# Substitutions in an antibody against a Flavobacteriales metal transporter

The target was a metal transporter from Flavobacteriales.

Target sequence: MKKIIFLLLLLPFFAFGQSKGKSVKESFLVDGNCNMCKNRIETATLKLNGVKYVNWDSKSSNFSIIYNSKKVTIDEIRTRIAEVGHDNGKYKASLETYDELPNCCRYRHTGKH

Starting antibody Fv: VH: QVQLQESGPGLVKPSETLSLTCTVSGFSVLFSTGHWVRQAPGKGLEWLGVIYKAGQTNYNTPFTSRLTISVDTSKNQFSLKLSSVTAADTAVYYCARSPSRAFDHWGQGTLVTVSS VL: EIVLTQSPDFQSVTPKEKVTITCRASQSVGYLLHWYQQKPDQSPKLLIKHASTLHSGIPSRFSGSGSGTDFTLTINSLEAEDAATYYCQQSYSDLRTFGQGTKLEIK

This is the structural model for those sequences.
Amino acid sequence: MKKIIFLLLLLPFFAFGQSKGKSVKESFLVDGNCNMCKNRIETATLKLNGVKYVNWDSKSSNFSIIYNSKKVTIDEIRTRIAEVGHDNGKYKASLETYDELPNCCRYRHTGKH
Amino acid sequence: QVQLQESGPGLVKPSETLSLTCTVSGFSVLFSTGHWVRQAPGKGLEWLGVIYKAGQTNYNTPFTSRLTISVDTSKNQFSLKLSSVTAADTAVYYCARSPSRAFDHWGQGTLVTVSS
Amino acid sequence: EIVLTQSPDFQSVTPKEKVTITCRASQSVGYLLHWYQQKPDQSPKLLIKHASTLHSGIPSRFSGSGSGTDFTLTINSLEAEDAATYYCQQSYSDLRTFGQGTKLEIK
Repeated sequence: MKKIIFLLLLLPFFAFGQSKGKSVKESFLVDGNCNMCKNRIETATLKLNGVKYVNWDSKSSNFSIIYNSKKVTIDEIRTRIAEVGHDNGKYKASLETYDELPNCCRYRHTGKH
Repeated sequence: QVQLQESGPGLVKPSETLSLTCTVSGFSVLFSTGHWVRQAPGKGLEWLGVIYKAGQTNYNTPFTSRLTISVDTSKNQFSLKLSSVTAADTAVYYCARSPSRAFDHWGQGTLVTVSS
Repeated sequence: EIVLTQSPDFQSVTPKEKVTITCRASQSVGYLLHWYQQKPDQSPKLLIKHASTLHSGIPSRFSGSGSGTDFTLTINSLEAEDAATYYCQQSYSDLRTFGQGTKLEIK
């Protein structure tokens, strides 16, 4: 009797936890050095339709984002970041794109990777 | 095909603002650098500044107080504004891009004359 | 500011001859030195990037060499169409600079 009641109380938690909100929060590392990098990463990401909030911290390299998952995907977000020159996990800027960065933004040889 | 084309007034009065637009095709201004270079009549090439991907700028030292370079990604354009012009600003103005840090494509250039 | 000094300022040349233009940087620019050709009333045209890499579509008679502070543009068999002004340009610094130019004319 007590064990059956306890099991029934757990089942609603799975259904309740399946809410798919419009806003998704994610965090991941993005390589970069400086406030110019911050401006580039954040501006390029904010131009994607559906992105609501971004913050890249130059000291920790942590990127935080809030976006509408019906309008943009995490793959598109991470691809955009790489397309403007900033490596983030398996998403890599091409050598040509990386080489175009301002000197202070060239992170591949500063040891912050 | 990659193309850049300068446009804007060819005559500007002293003390006013010189304003030019570079219209780009064959690539996106969001993913490329944009440069402005000028050449006074009979003189060499002078680099003015760059707009990097996503809108950061760097200007040649003599122009830092007078020059603004901006981008409009919806029109695939980047622009130059040079304030407080004098006759010394009379030049052909070029826009260019710099993949791998070399200017591989240039606009045709536009002559801007500063005169009363 | 990195100053680029070209030599010579002017050269009158005979077709088929080898022409050498030098560019000296006031400090090292590594390999980030590029060469452009400009004909009268035309935009500059990229010839050589990164000291020695021939740009697509440029004839193989053009070549570049050097690193650090001393660079050379070579035209191995001059043609009449090569009469132009030539500029070196560095992109090592975020403040780009050009050399003063070298004008080649045909004798």

None of these antibodies was made or tested, so every structure and binding effect described here is a prediction.

1. The first candidate carried light-chain S93M in CDR-L3 (residues are numbered sequentially along each chain). The original serine only grazed the target's Asn103. The substitution was predicted to be harmful, and the starting antibody remained the working design. With methionine, the antibody could not be placed reliably on the target. So faint a contact does not explain the loss, though a long side chain may have fitted this loop poorly.

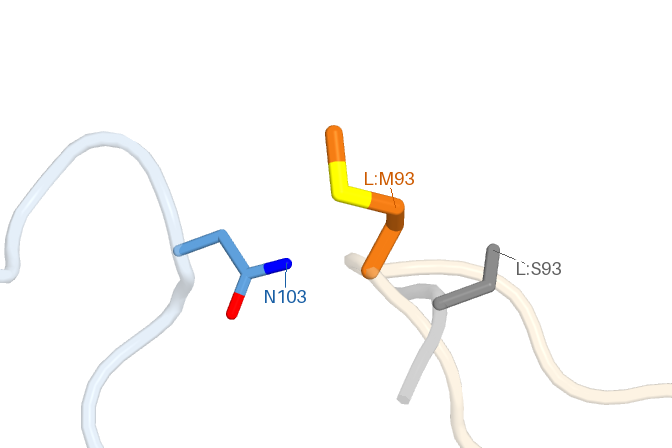
Light-chain S93M beside target Asn103, with the old side chain in gray, the new one in orange and the target in blue. In every panel, a dashed line is a polar contact in that particular model; a bond that most other predictions lack is treated as absent in the text.

2. Heavy-chain Q56M changed a CDR-H2 glutamine that lay against the target's Met36, Asn39 and Arg40 and hydrogen-bonded to that arginine. It was predicted to be harmless but no improvement, and was not kept. Methionine still touched Met36 and Asn39, but the hydrogen bonds to Arg40 from this position and from the heavy-chain Lys53 backbone disappeared. A new contact between heavy-chain Tyr52 and target Met36 may have compensated.

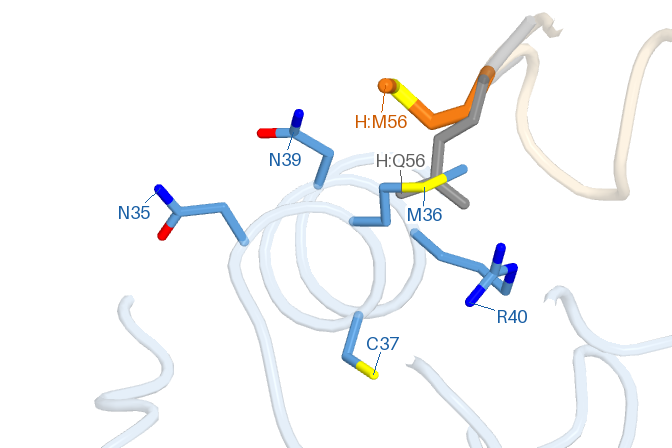
Heavy-chain Q56M with target Met36, Asn39 and Arg40.

3. Light-chain S93R put arginine in place of the serine that brushed target Asn103. The result was computed to be unfavorable, and no dependable binding arrangement emerged. Methionine and arginine differ in charge but are both long, which suggested that size mattered here.

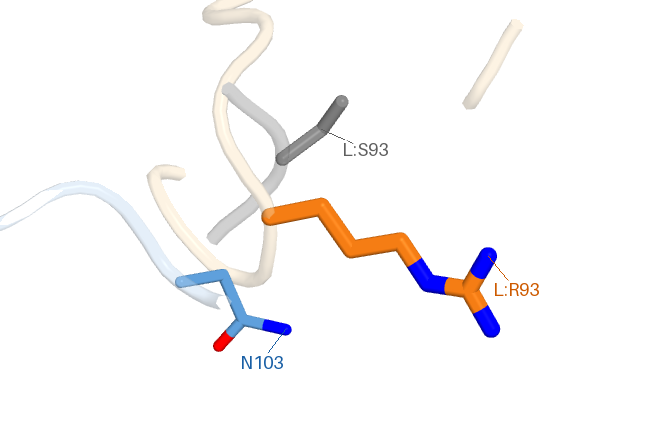
Light-chain S93R beside target Asn103.

4. In CDR-H1, heavy-chain F31N replaced a phenylalanine that rested on the target's Arg80, Glu83 and Val84. This candidate was predicted to be harmful. The modelled complex was too uncertain to show new contacts, but a small polar amide was probably a poor cover for Val84 and the hydrocarbon stems of its charged neighbors.

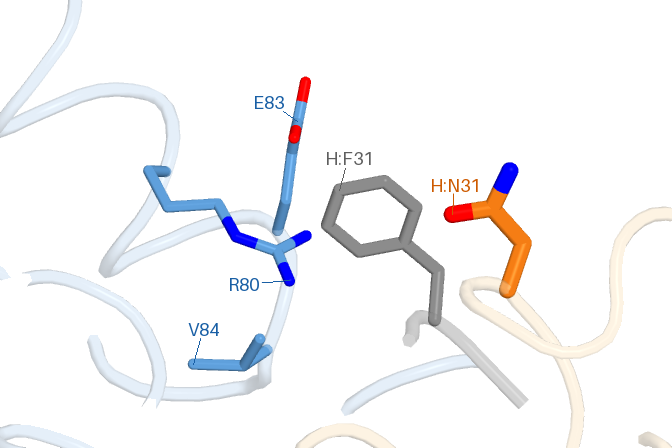
Heavy-chain F31N with target Arg80, Glu83 and Val84.

5. Heavy-chain R101N shortened a CDR-H3 arginine that hydrogen-bonded to the target's Asn103 and to the backbone of its Asp99 and Leu101, while sitting near the like charge of target Arg106. The substitution was computed to be unfavorable and left the antibody without a well-defined placement. Asparagine likely could not reach the same backbone atoms, a cost that apparently outweighed any relief from charge repulsion.

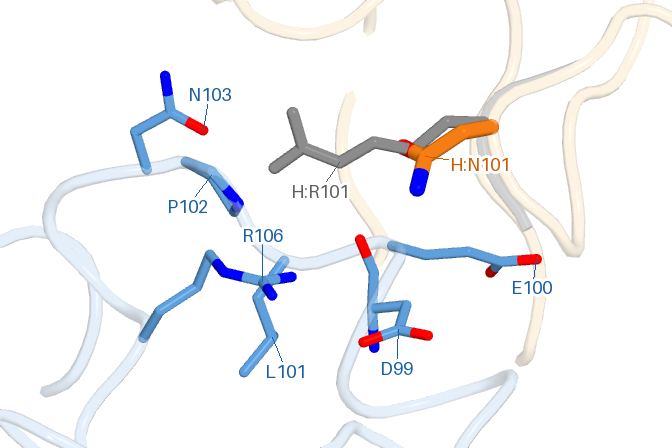
Heavy-chain R101N laid onto the working design's pose, with target Asp99, Leu101, Asn103 and Arg106.

6. Heavy-chain T33K placed lysine in CDR-H1, where threonine made only glancing contact with target Glu100. The prediction was that this would be harmful. No trustworthy complex was obtained, so the cause remained uncertain. Lysine could in principle pair with the glutamate, but there may have been too little room for it.

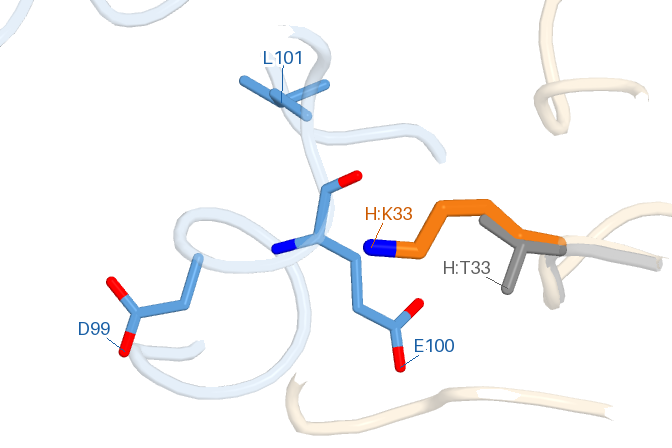
Heavy-chain T33K laid onto the working design's pose, with target Asp99, Glu100 and Leu101.

7. Heavy-chain P99R replaced a CDR-H3 proline that leaned on target Glu96. It was computed to be strongly favorable, and this candidate became the working design. Arginine formed a salt bridge with Glu96, and target Glu100 gained hydrogen bonds from heavy-chain Thr33, Ser98 and the Arg101 backbone. Heavy-chain Lys53 gave up its salt bridge to Glu100 and its backbone hydrogen bond to target Arg40. The gain may have come both from bringing positive charge to an acidic stretch and from freeing the loop of proline's constraint.

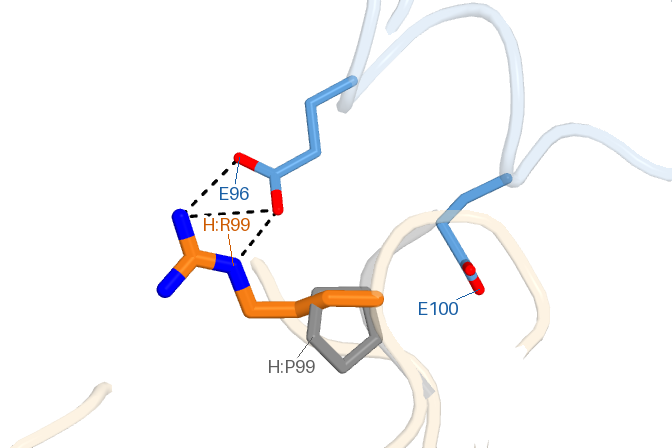
Heavy-chain P99R with target Glu96 and Glu100.

8. With heavy-chain Arg99 in place, heavy-chain F31K exchanged the ring covering target Arg80, Glu83 and Val84 for lysine. This was predicted to be harmful. Lysine found no lasting partner, despite the nearby glutamate, and heavy-chain Leu30, Ala54 and Gln56 lost touch with target Lys47, Thr43 and Asn39, respectively. A nonpolar residue here seemed to help seat the surrounding loops.

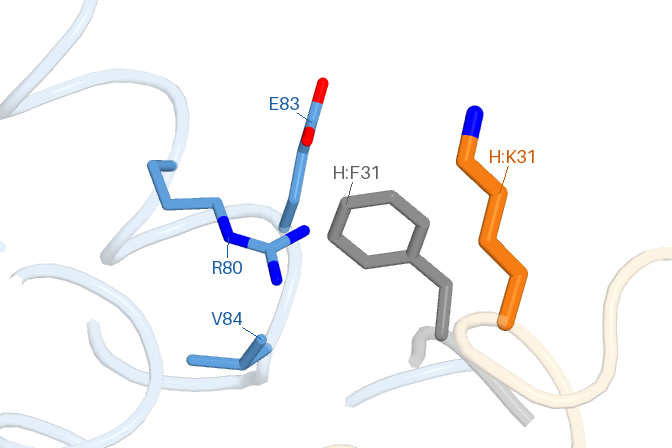
Heavy-chain F31K with target Arg80, Glu83 and Val84.

9. This candidate combined heavy-chain T33E with light-chain D94E. The threonine had hydrogen-bonded to target Glu100, while the CDR-L3 aspartate had touched target Asn103 and hydrogen-bonded to its backbone. Together the substitutions were computed to be highly unfavorable, with no convincing bound structure. A glutamate facing Glu100 could have caused repulsion, and the longer light-chain acid could have misaligned its hydrogen bond, but neither was tried alone.

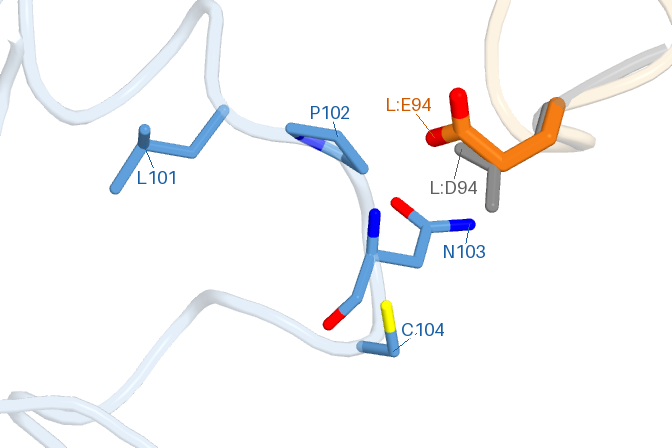
Light-chain D94E laid onto the working design's pose, with target Leu101, Pro102, Asn103 and Cys104.

10. Heavy-chain A54D introduced an acid where a CDR-H2 alanine nestled against target Arg40 and Thr43. It was predicted to be very harmful. Aspartate did form a salt bridge with Arg40, and heavy-chain Gln56 gained a hydrogen bond to the backbone of target Met36. However, heavy-chain Leu30 came away from target Lys47, and heavy-chain Phe31 from target Arg80 and Val84. The new charge pair probably could not repay the lost packing.

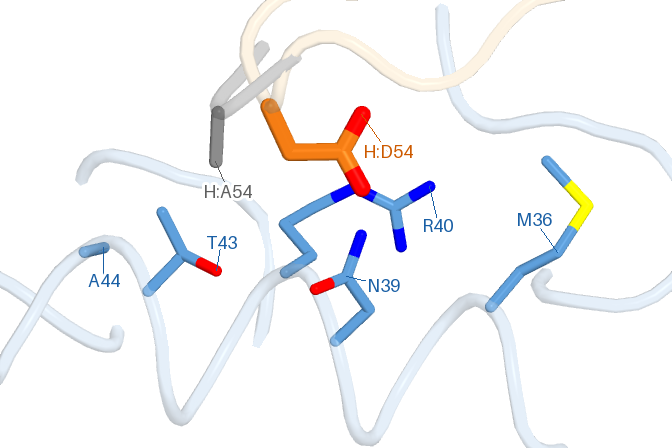
Heavy-chain A54D with target Met36, Arg40, Thr43 and Ala44.

11. Heavy-chain K53N altered the CDR-H2 lysine lying along target Val84 and Thr97. The computed effect was neutral, so the working design kept its lysine. Asparagine hydrogen-bonded to target Arg40 and the Val84 backbone, and heavy-chain Gln56 bonded to the backbone of target Met36. These gains appeared to be offset by lost packing, of heavy-chain Ala54 against target Thr43 and of Gln56 against target Asn39 and Arg40.

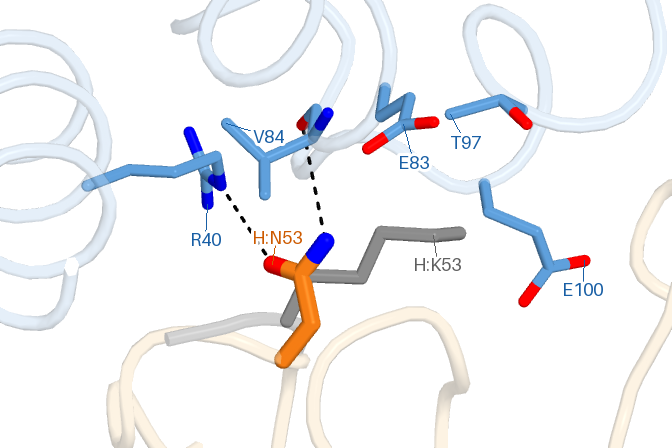
Heavy-chain K53N with target Arg40, Val84 and Thr97.

12. Heavy-chain K53M swapped the same lysine, still against target Val84 and Thr97, for methionine. The substitution was predicted to be helpful and joined the working design. Methionine kept those contacts and reached target Glu100 and Leu101, while its backbone hydrogen-bonded to target Arg40. Heavy-chain Tyr52 also met Leu101, although heavy-chain Gln56 left target Asn39. A flexible, uncharged chain likely filled this space without the cost of shielding a charge from water.

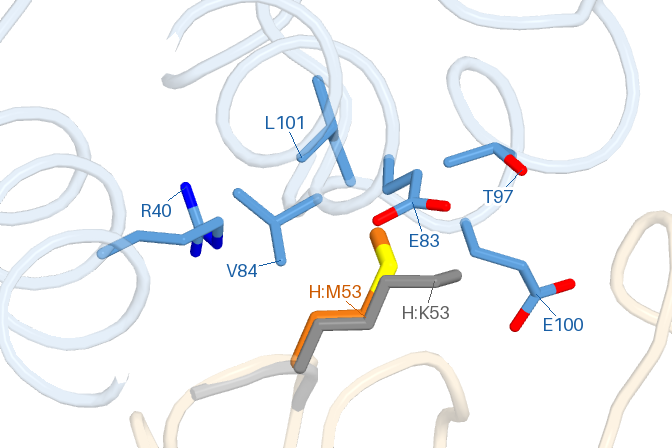
Heavy-chain K53M with target Arg40, Val84, Thr97, Glu100 and Leu101.

13. Heavy-chain S28R and F31V came together in CDR-H1. The serine had no persistent contact with the target, and the phenylalanine covered target Arg80, Glu83 and Val84. The pair was computed to be favorable, and both were carried forward. The new arginine formed a salt bridge with Glu83, close to the like charge of Arg80. Valine held on to Glu83 and Val84, and heavy-chain Leu30 took over the contact with Arg80. Heavy-chain Tyr52 left target Leu101, and hydrogen bonds from the heavy-chain Met53 backbone to target Arg40 and from heavy-chain Thr73 to target Lys47 were lost. A smaller nonpolar residue thus seemed sufficient at position 31, but neither substitution could be credited alone.

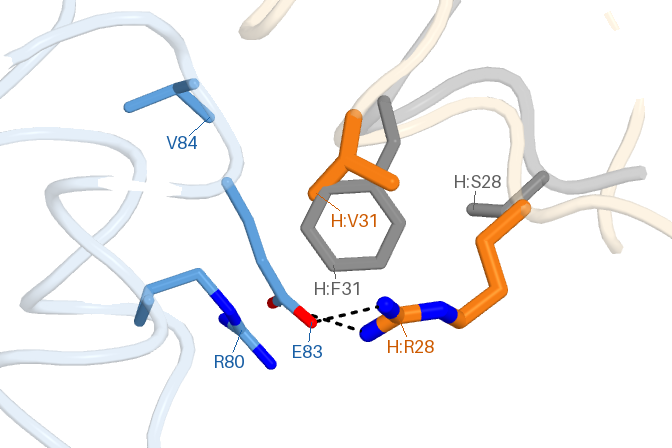
Heavy-chain S28R and F31V with target Arg80, Glu83 and Val84.

14. Heavy-chain V31R and M53F replaced the valine on target Glu83 and Val84 and the methionine spanning target Val84, Thr97, Glu100 and Leu101. This combination was predicted to be severely harmful. Arg31 took the salt bridge with Glu83 from heavy-chain Arg28 and sat near the positive charge of target Arg80, which heavy-chain Leu30 no longer touched. Phenylalanine lay against target Arg40, Ala44 and Val84, abandoning methionine's other partners. Heavy-chain Gln56 bonded to the backbone of target Met36, and heavy-chain Arg99 regained a salt bridge with target Glu96 that had lapsed in the working design. Lost nonpolar packing at either substituted position could have been responsible.

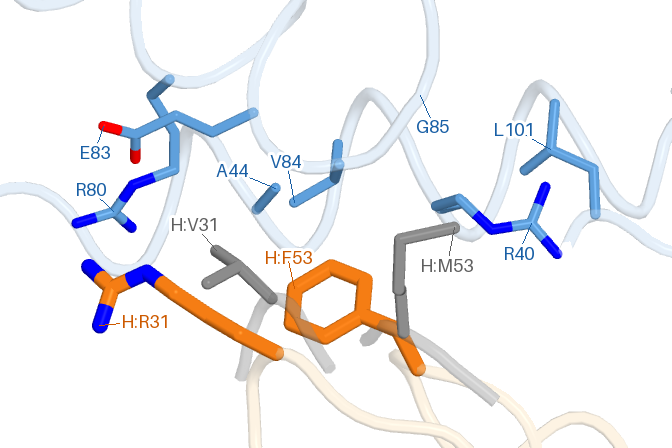
Heavy-chain V31R and M53F with target Arg40, Ala44, Arg80, Glu83, Val84 and Leu101.

15. Heavy-chain R28Q removed the charge that paired with target Glu83 near target Arg80. It was predicted to be harmless, with no real gain, and arginine stayed. Glutamine made no stable contact with the target, so the salt bridge was apparently worth little, perhaps because repulsion from Arg80 cancelled it. This hinted that valine mattered more in candidate 13, without proving it.

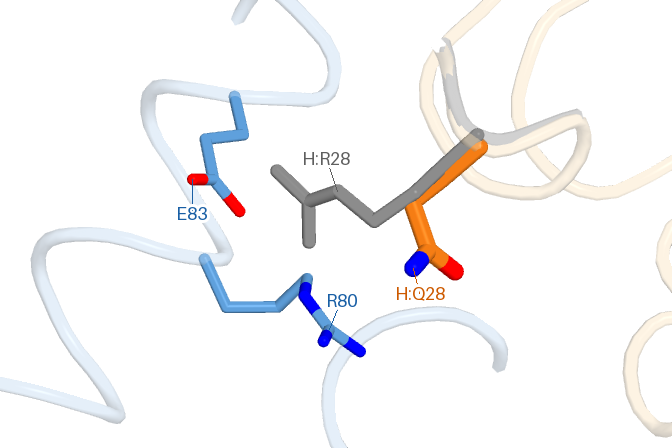
Heavy-chain R28Q with target Arg80 and Glu83.

16. Heavy-chain S98N enlarged the CDR-H3 serine that hydrogen-bonded to target Glu100. The change was computed to be unfavorable. Asparagine scarcely reached Glu100, which also lost a hydrogen bond from the heavy-chain Ser100 backbone, and heavy-chain Leu30 and Met53 parted from target Lys47 and Thr97, respectively. New contacts, including a bond from the heavy-chain Thr33 backbone to Glu100, did not make up the difference. Serine's short hydroxyl probably suited the spacing around the glutamate better.

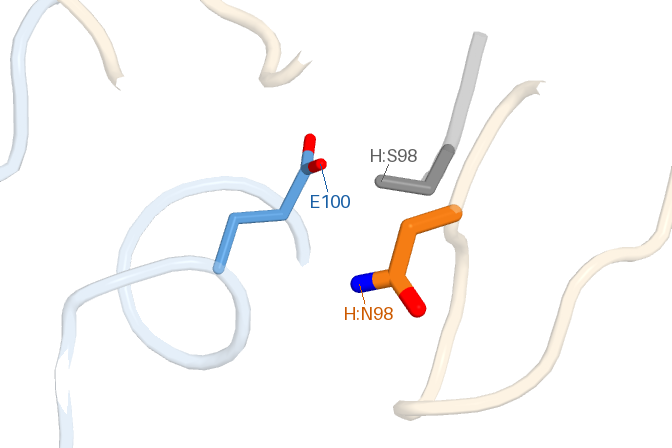
Heavy-chain S98N beside target Glu100.

17. Heavy-chain A54L put leucine in place of the alanine against target Arg40 and Thr43. It was predicted to be harmful. Leucine kept those neighbors and added target Ala44, Lys47 and Val84, while heavy-chain Tyr52 regained target Leu101, so the contacts did not explain the result. Since aspartate had also fared poorly, this position may have comfortably held only a very small side chain.

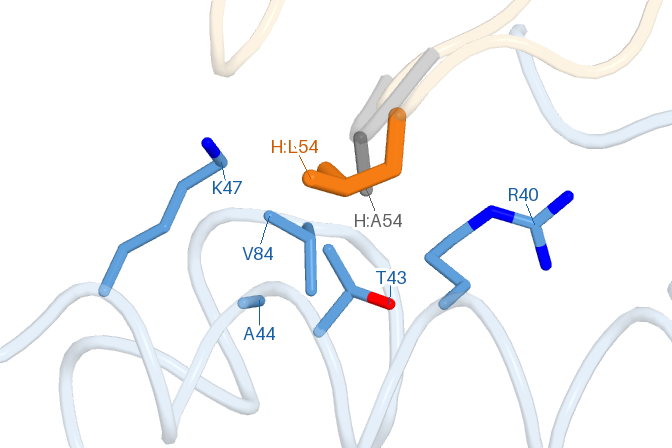
Heavy-chain A54L with target Arg40, Thr43, Ala44, Lys47 and Val84.

The best design overall was candidate 13, carrying heavy-chain S28R, F31V, K53M and P99R with an unchanged light chain. It was predicted to be a far better binder than the starting antibody, and its interface was modelled with confidence.

Final sequence: VH: QVQLQESGPGLVKPSETLSLTCTVSGFRVLVSTGHWVRQAPGKGLEWLGVIYMAGQTNYNTPFTSRLTISVDTSKNQFSLKLSSVTAADTAVYYCARSRSRAFDHWGQGTLVTVSS VL: EIVLTQSPDFQSVTPKEKVTITCRASQSVGYLLHWYQQKPDQSPKLLIKHASTLHSGIPSRFSGSGSGTDFTLTINSLEAEDAATYYCQQSYSDLRTFGQGTKLEIK

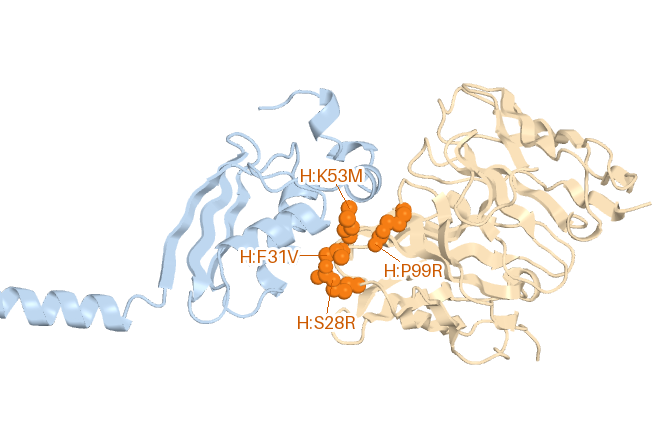
The whole final complex, with the target in pale blue, the antibody in pale orange and the side chains that differ from the start as orange spheres.

The predictions favored a binder that surrounded target Glu100 with hydrogen bonds, from the small hydroxyl side chains of heavy-chain Thr33 and Ser98 and from the CDR-H3 backbone. They favored a long hydrogen-bond donor, arginine, at heavy-chain 101 to reach the target's Asp99, Leu101 and Asn103, the last also held by light-chain Tyr92 and Asp94. Arginine in place of proline at heavy-chain 99 gave the largest predicted gain, although its salt bridge with target Glu96 did not persist in the final model.

Around target Val84, the predictions favored nonpolar side chains: valine or phenylalanine at heavy-chain 31 and flexible methionine at heavy-chain 53. Next door, a small alanine at heavy-chain 54 suited the target helix bearing Arg40 and Thr43. Heavy-chain 28 and 56 each tolerated an alternative. The changes to avoid were polar or charged residues at heavy-chain 31, a shorter side chain at heavy-chain 101, and larger ones at heavy-chain 33, 54 and 98 or light-chain 93. New salt bridges were not enough to rescue candidates that lost nonpolar packing nearby.